The target was an HTH hxlR-type domain-containing protein from Stappiaceae.

Target sequence: MDTVRKSGPKLVKDVYGCHPGCAVEAALSLIDGKWKGVILFLLMEKEVMRFNEFQKALPDITQRILTAQLRSMEADGLIVRTVYPVVPPKVEYQLTDLGVSLSPVVKALARWGNENKTLWPKGFKRDSHLQQAG

Starting antibody Fv, with VH and VL each numbered sequentially: VH: QVQLVQSGAEVKKPGASVKVSCKGSGYTIEYRYTHWVRQAPGQRLEWIGEINPGLDKTKYNQKFKGRVTLTVDISASTAYMELSSLRSEDTAVYYCARAGSGGPRIFDIWGQGTLVTVSS VL: DVVMTQSPLSLPVTPGEPASISCRSSQSFLSDDSDQRLNWYLQKPGQSPQLLIYGLSNRASGVPDRFSGSGSGTDFTLKISRVEAEDVGVYYCMQALHSPLTFGQGTKVEIK

Backbone model:
């Protein structure tokens, strides 16, 4: 995929091939969508989780969607998947060092969200698990 | 290569405090749990507590609550354990250990230990 | 606190023979969400402890396959299939499920 460089004379194109907000765009691309930021928050709180524990905490996520989210996050280096060689096999997820480094970002999102509850999307109040930031 | 190097042995009087340092190299100390464990002469290992600055989490064995403080100086890559109001039964070798792969409470690398002797 | 009880406390061995160390917890690890939180450490003479087994049965990096861990519920076992001279030291089990984390008394393995 081609990297788009802005031709604006002073958008730091000598350092980056992108617009001035590219750092924010890149960070958001790692945690975008409905679920990745929430999964990171859960792992910050619970530290180690199995697949069914995510389902219990996030009852609206389908198994297919959760699998895709975890696979994507593992590929991006945010989480690590550990398989215990027992019968039946047990699989656990935890944050990598890179994933832990996002903790201040995720906490800031949660703090801002809690301070602005009147702006929450319709339907968020059906499940109160996400209302307990921190 | 991952290493934890602790400060040297200390001799203290009852009622004093001790602060043991644990310098980590080969990894980013900010993003991992550092655990503290002690071993009194002839006794089993005893967990003191854990700290992860990146998650802003610290937890203490209740036995030591009120007397122990865990901190990390991120810029110096050094964890500290301070134990106050020392008693003779606090005489022990104090270890730091980091959490490794597989979980936050799996101690894959240990410091060399710091002997703290509490005597009058 | 979860009490971890090891047996035997002293285990004299002959090189080449198997060894087995038992660890029992005062609380069951029967929950399928958390029953893999048992670790084993070896403290060789004059050294810091070193990780042998984590999560019940996973060998740490560099640990030979003669070491194996097993168990369930309240009963856990570390086995050494063929003891070598460098295996002497004190073996500790540790539960990492409940706070505070707790260790067994240790099993001192010595050459006869």
């Amino acid at each position: 995929m081609d990297t788009v460089r802005k031709s604006g004379p002073k958008l730091v194109k000598d350092v980056y091939g992108c617009h001035p907000g590219c750092a924010v765009e890149a960070a958001l691309s790692l945690i975008d969508g409905k679920w990745k930021g929430v999964i990171l928050f859960l792992l910050m709180e619970k530290e180690v989780m199995r697949f069914n524990e995510f389902q219990k905490a996030l009852p609206d996520i389908t198994q297919r969607i959760l699998t895709a989210q975890l696979r994507s996050m593992e590929a991006d280096g945010l989480i690590v998947r550990t398989v215990y060689p027992v019968v039946p096999p047990k699989v656990e997820y935890q944050l990598t060092d890179l994933g832990v480094s996002l903790s201040p970002v995720v906490k800031a999102l949660a703090r801002w969200g809690n301070e602005n509850k009147t702006l929450w999307p319709k339907g968020f109040k059906r499940d109160s698990h996400l209302q307990q930031a921190g | 290569q991952v290493q934890l190097v602790q400060s040297g042995a200390e001799v203290k009087k009852p009622g004093a405090s001790v602060k043991v340092s644990c310098k980590g190299s080969g990894y980013t100390i900010e993003y991992r749990y550092t655990h503290w464990v002690r071993q009194a002469p002839g006794q089993r290992l005893e967990w003191i507590g854990e700290i992860n600055p990146g998650l802003d989490k610290t937890k203490y064995n209740q036995k030591f609550k009120g007397r122990v403080t865990l901190t990390v100086d991120i810029s110096a890559s050094t964890a500290y354990m301070e134990l106050s109001s020392l008693r003779s039964e606090d005489t022990a070798v104090y270890y730091c250990a980091r959490a490794g792969s597989g979980g936050p409470r799996i101690f894959d690398i240990w410091g060399q230990g710091t002997l703290v002797t509490v005597s009058s | 606190d979860v009490v971890m009880t090891q047996s035997p406390l002293s285990l004299p061995v002959t090189p080449g023979e198997p060894a087995s160390i038992s660890c029992r917890s005062s609380q069951s690890f029967l929950s399928d969400d958390s029953d893999q939180r048992l670790n084993w450490y070896l403290q060789k003479p004059g050294q810091s402890p070193q990780l042998l087994i984590y999560g019940l049965s996973n060998r740490a990096s560099g640990v030979p396959d003669r070491f194996s861990g097993s168990g369930s519920g309240t009963d856990f076992t570390l086995k050494i299939s063929r003891v070598e001279a460098e295996d002497v030291g004190v073996y500790y089990c540790m539960q990492a499920l409940h706070s505070p984390l707790t260790f067994g008394q240790g099993t001192k393995v010595e050459i006869k």

All structures and outcomes were computed predictions, and none was measured experimentally.

## Mutant 1

With VL aspartate 35 to isoleucine and VL glutamine 36 to phenylalanine, the mutant was predicted to outperform the start and became the working design. VL Asp35 had formed a salt bridge with target Lys90, whereas Ile35 packed against target Tyr84, Lys90 and Glu92. Their ring and aliphatic stems may have suited a hydrophobic partner. VL Phe36 lost the glutamine's packing against target Tyr84 and Lys90, and VH Leu55 lost a backbone hydrogen bond to target Lys107.

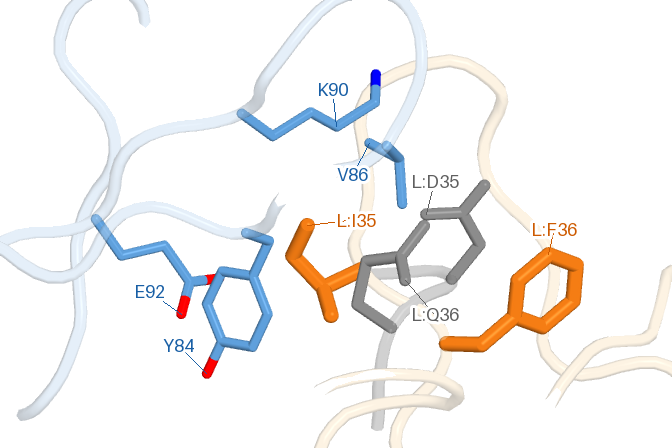
VL aspartate 35 to isoleucine and glutamine 36 to phenylalanine, with old side chains gray, new ones orange, and target Tyr84, Val86, Lys90 and Glu92 blue. Only one of the repeated predictions is pictured each time, with dashes for its possible hydrogen bonds; only those that persist from model to model count as bonds in the text.

## Mutant 2

The modelled interface for VH tyrosine 33 to phenylalanine and VH glycine 102 to arginine was worse than that of the working design. VH Phe33 still lay against target Glu47 but lacked the hydroxyl that had hydrogen-bonded to it. VH Arg102 gave up the glycine's backbone hydrogen bond to target Tyr84 and only grazed the surface.

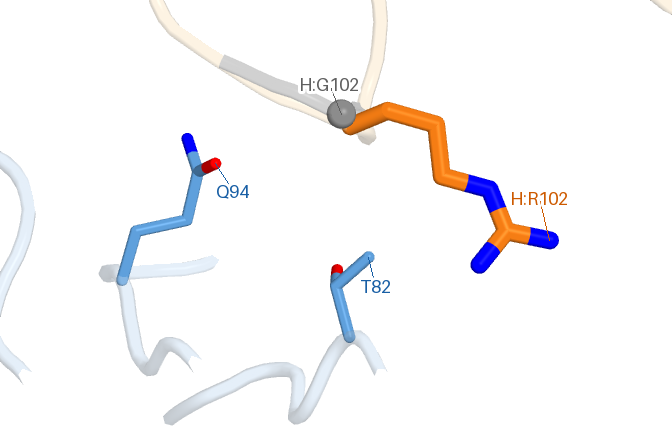
VH glycine 102 to arginine, with target Thr82 and Gln94.

## Mutant 3

Under VL tyrosine 54 to valine and VL glycine 55 to arginine, predicted affinity fell sharply. The framework tyrosine had made no persistent contact, and the glycine had only brushed target Tyr84. The mutant could not be placed reliably, so contacts did not explain the loss.

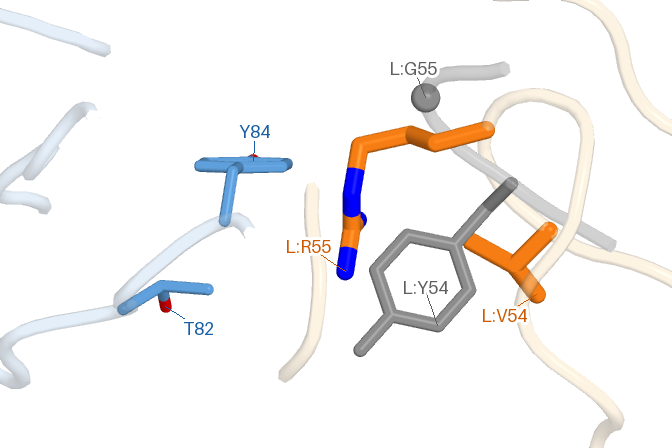
VL tyrosine 54 to valine and glycine 55 to arginine, with target Thr82 and Tyr84.

## Mutant 4

For VH arginine 32 to glutamine with VL isoleucine 35 to lysine, computed binding became much worse. No dependable pose emerged. Neutral glutamine could not have kept the salt bridge between VH Arg32 and target Asp97, and VL Lys35 may have brought a like charge near target Lys90, where isoleucine had packed.

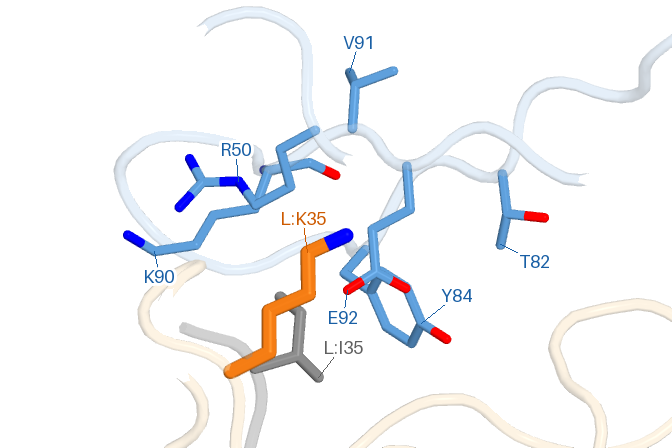
VL isoleucine 35 to lysine, laid onto the earlier pose, with target Arg50, Tyr84, Lys90 and Glu92.

## Mutant 5

VH glycine 54 to tyrosine with VL asparagine 58 to aspartate was expected to give a far poorer binder. Its pose was uncertain. VH Gly54 had hydrogen-bonded through its backbone to target Ser103, an approach that perhaps left no room for a ring. VL Asn58 had only skimmed target Val83, Tyr84 and Pro85.

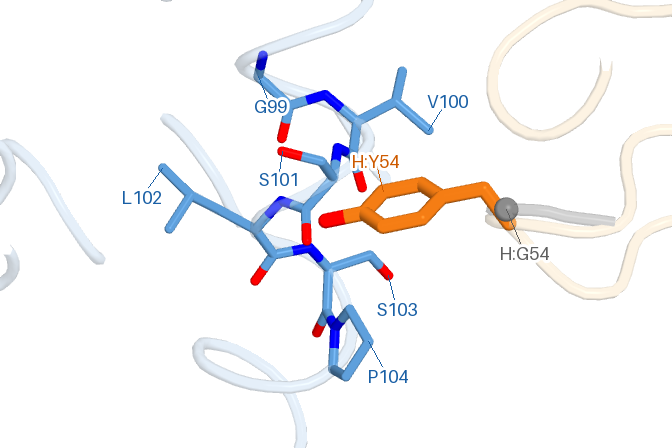
VH glycine 54 to tyrosine, laid onto the earlier pose, with target Gly99 through Pro104.

## Mutant 6

After VH aspartate 56 to alanine and VL asparagine 58 to tryptophan, the working design remained by far the better predicted binder. The aspartate had lightly touched target Lys107, and the asparagine target Val83 through Pro85. Tryptophan may have been too bulky, but without a trustworthy pose the cause remained open.

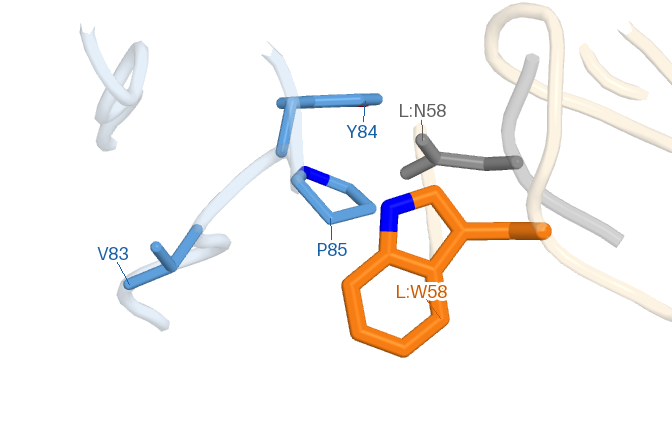
VL asparagine 58 to tryptophan, with target Val83, Tyr84 and Pro85.

## Mutant 7

The computed interface for VH lysine 57 to arginine and VL arginine 37 to tyrosine was much worse than that of the working design. VH Arg57 kept the salt bridge to target Glu47 and exchanged a hydrogen bond to the backbone of target Glu45 for a salt bridge with that residue. VL Tyr37 lost the salt bridge to target Glu92, plausibly the greater cost, although neither substitution was tested alone.

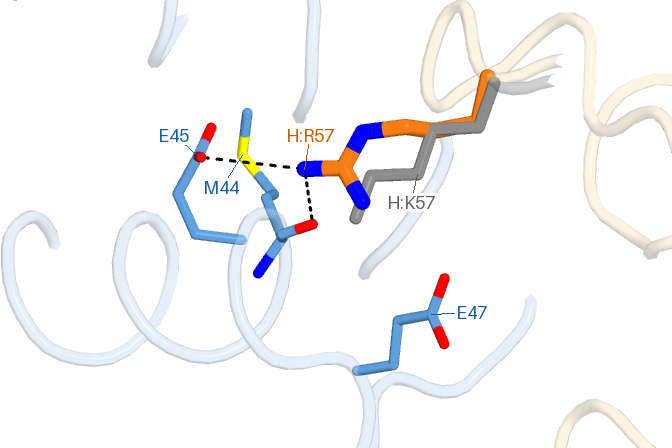
VH lysine 57 to arginine, with target Met44, Glu45 and Glu47.

## Mutant 8

Under VH lysine 57 to histidine and VL arginine 37 to lysine, predicted affinity dropped steeply, and no convincing pose was found. The original residues had formed salt bridges with target Glu47 and Glu92, respectively. Histidine is shorter and mostly neutral, while lysine lacks arginine's guanidinium group, so reach and geometry may have mattered alongside charge.

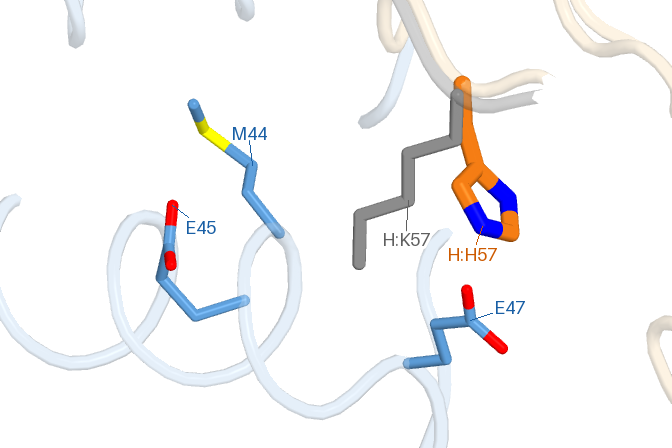
VH lysine 57 to histidine, with target Met44, Glu45 and Glu47.

## Mutant 9

With VH arginine 32 to glutamine and VH glycine 100 to valine, modelled binding worsened greatly and the pose was unresolved. VH Gly100 had made no stable contact, whereas VH Arg32 had paired with target Asp97. As in mutant 4, losing that salt bridge was a plausible cause, again confounded by a second substitution.

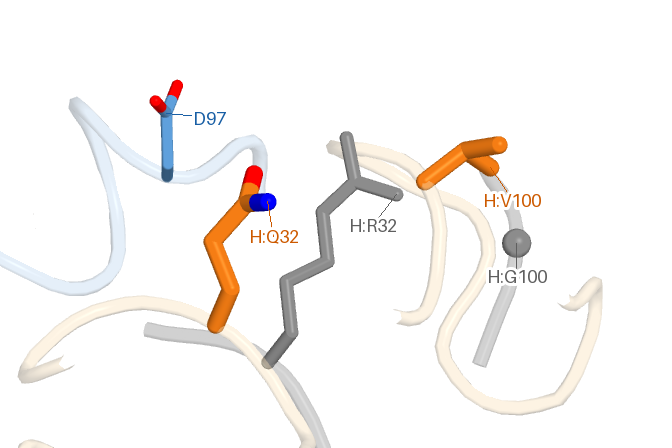
VH arginine 32 to glutamine and glycine 100 to valine, with target Asp97.

## Mutant 10

VH threonine 58 to isoleucine with VH proline 104 to tyrosine gave a better predicted binder, and both were carried forward. VH Tyr104 retained the proline's packing against target Val48 and added hydrogen bonds to target Glu47 and, through its backbone, target Gln94. A ring with a polar tip appeared to suit these adjoining nonpolar and acidic residues, even though VH Arg105 lost its salt bridge to target Glu47. VH position 58 made no lasting contact before or after.

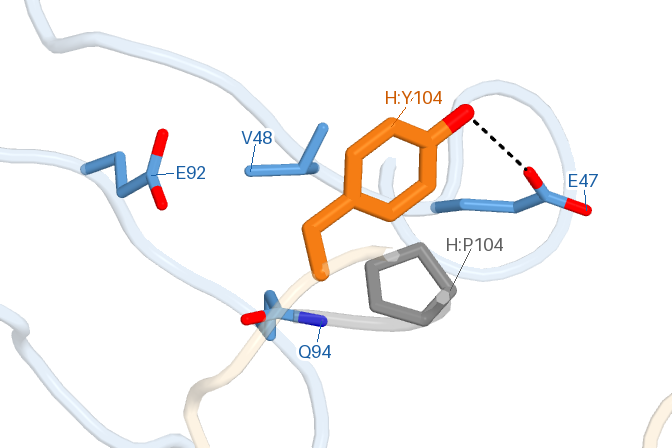
VH proline 104 to tyrosine, with target Glu47, Val48, Glu92 and Gln94.

## Mutant 11

With VH glycine 100 to lysine and the reversion of VL phenylalanine 36 to glutamine, the mutant surpassed the working design in predicted binding and replaced it. Neither position steadily contacted the target before or after, suggesting an indirect effect on loop shape. The backbone hydrogen bond to target Thr82 moved from VH Gly102 to VH Gly103, and VL Asn58 gained a hydrogen bond to the backbone of target Val83. VH Tyr104 lost its bond to target Gln94.

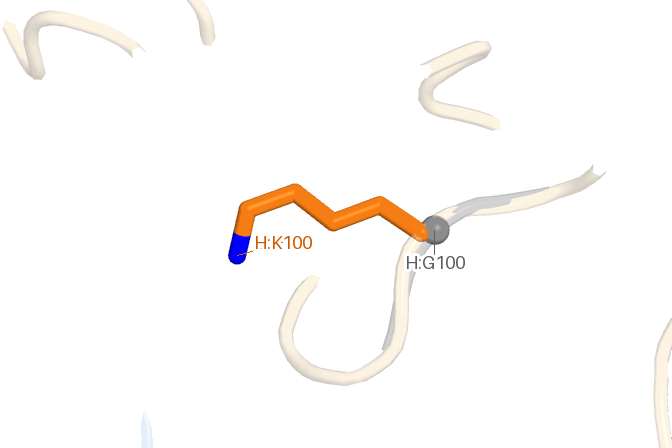
VH glycine 100 to lysine, with no target residue close enough to be drawn.

## Mutant 12

The predicted interface for VH glycine 103 to asparagine and VH tyrosine 104 to histidine was poorer than that of the working design. The new residues hydrogen-bonded to target Thr82 and Gln94, respectively, as the glycine backbone had. However, the smaller VH His104 lost the tyrosine's contacts with target Glu47 and Val48, and VH Lys57 lost its salt bridge to that glutamate.

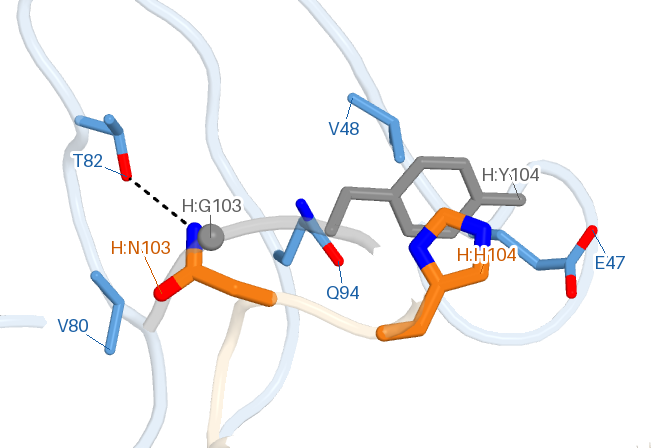
VH glycine 103 to asparagine and tyrosine 104 to histidine, with the old binder laid onto the new pose near target Glu47, Val48, Thr82 and Gln94.

## Mutant 13

Under VH glycine 103 to arginine and VL serine 34 to glycine, computed affinity fell substantially. VH Arg103 formed a salt bridge with target Glu47, but the pose shifted and VH Tyr104 lost hold of that residue. Backbone hydrogen bonds from VH Gly103 to target Thr82 and Gln94, and from VL Ser34 to target Lys90, also disappeared. The new charge pair apparently did not compensate.

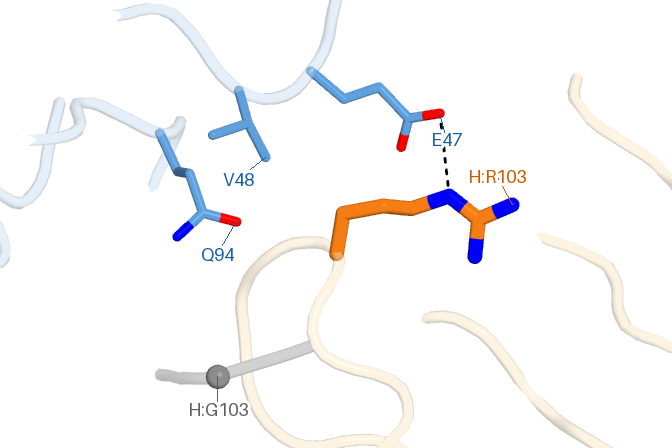
VH glycine 103 to arginine, with the old binder laid onto the new pose near target Glu47, Val48 and Gln94.

## Mutant 14

For VH tyrosine 33 to valine with VL serine 31 to tryptophan, expected binding became far weaker. VL Trp31 rested against target Arg50, whereas serine had only grazed target Lys90. The short VH Val33 lost both the hydrogen bond and the packing with target Glu47, consistent with mutant 2 in suggesting a need for tyrosine. The VH Lys57 salt bridge and VH Gly103 backbone bonds were also lost.

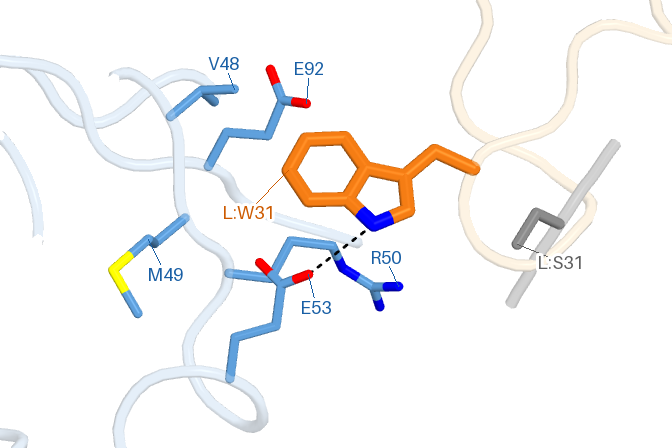
VL serine 31 to tryptophan, with the old binder laid onto the new pose near target Val48, Arg50, Glu53 and Glu92.

## Mutant 15

After VL aspartate 33 to arginine and VL glycine 55 to tyrosine, the working design remained much the stronger predicted binder. VL Arg33 traded a backbone hydrogen bond to target Arg50 for a salt bridge with target Glu53. Where glycine had scarcely reached the surface, VL Tyr55 packed against target Thr82 and Tyr84 and hydrogen-bonded to target Gln94. It may thereby have displaced CDR-H3, since VH Gly103 lost its bonds to target Thr82 and Gln94, and VH Tyr104 its bond to target Glu47.

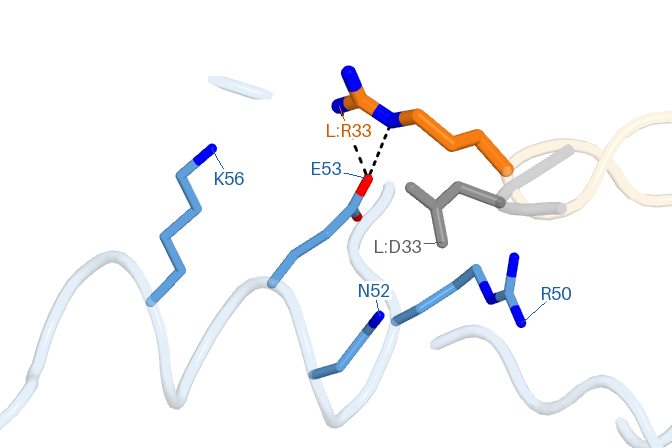
VL aspartate 33 to arginine, with target Arg50, Asn52, Glu53 and Lys56.

## Final design

Mutant 11 was the best design, with a confidently modelled interface and far better predicted binding than the start. It carried VH threonine 58 to isoleucine, VH glycine 100 to lysine, VH proline 104 to tyrosine and VL aspartate 35 to isoleucine.

Final sequence: VH: QVQLVQSGAEVKKPGASVKVSCKGSGYTIEYRYTHWVRQAPGQRLEWIGEINPGLDKIKYNQKFKGRVTLTVDISASTAYMELSSLRSEDTAVYYCARAKSGGYRIFDIWGQGTLVTVSS VL: DVVMTQSPLSLPVTPGEPASISCRSSQSFLSDDSIQRLNWYLQKPGQSPQLLIYGLSNRASGVPDRFSGSGSGTDFTLKISRVEAEDVGVYYCMQALHSPLTFGQGTKVEIK

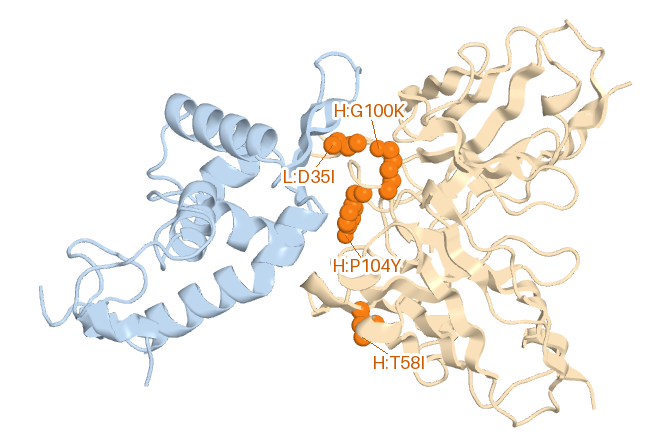
The final complex, with the target pale blue, the binder pale orange and side chains differing from the start as orange spheres.

Because substitutions came in pairs, preferences at single positions remained inferences. The predictions favored surrounding target Glu47 with tyrosines at VH 33 and 104 and lysine at VH 57, and pairing target Asp97 and Glu92 with arginines at VH 32 and VL 37. They also favored a hydrophobic side chain at VL 35, against target Tyr84 and Lys90. VH Tyr31 and Leu55 packed around target Val100 but were never varied.

Glycine appeared preferable at VH 54 and 103, where the backbone bonded to the target, as did small polar residues at VL 33, 34 and 58. The predictions disfavored bulk at VL 55 and new contacts gained at the expense of the network around target Glu47, Thr82 and Gln94.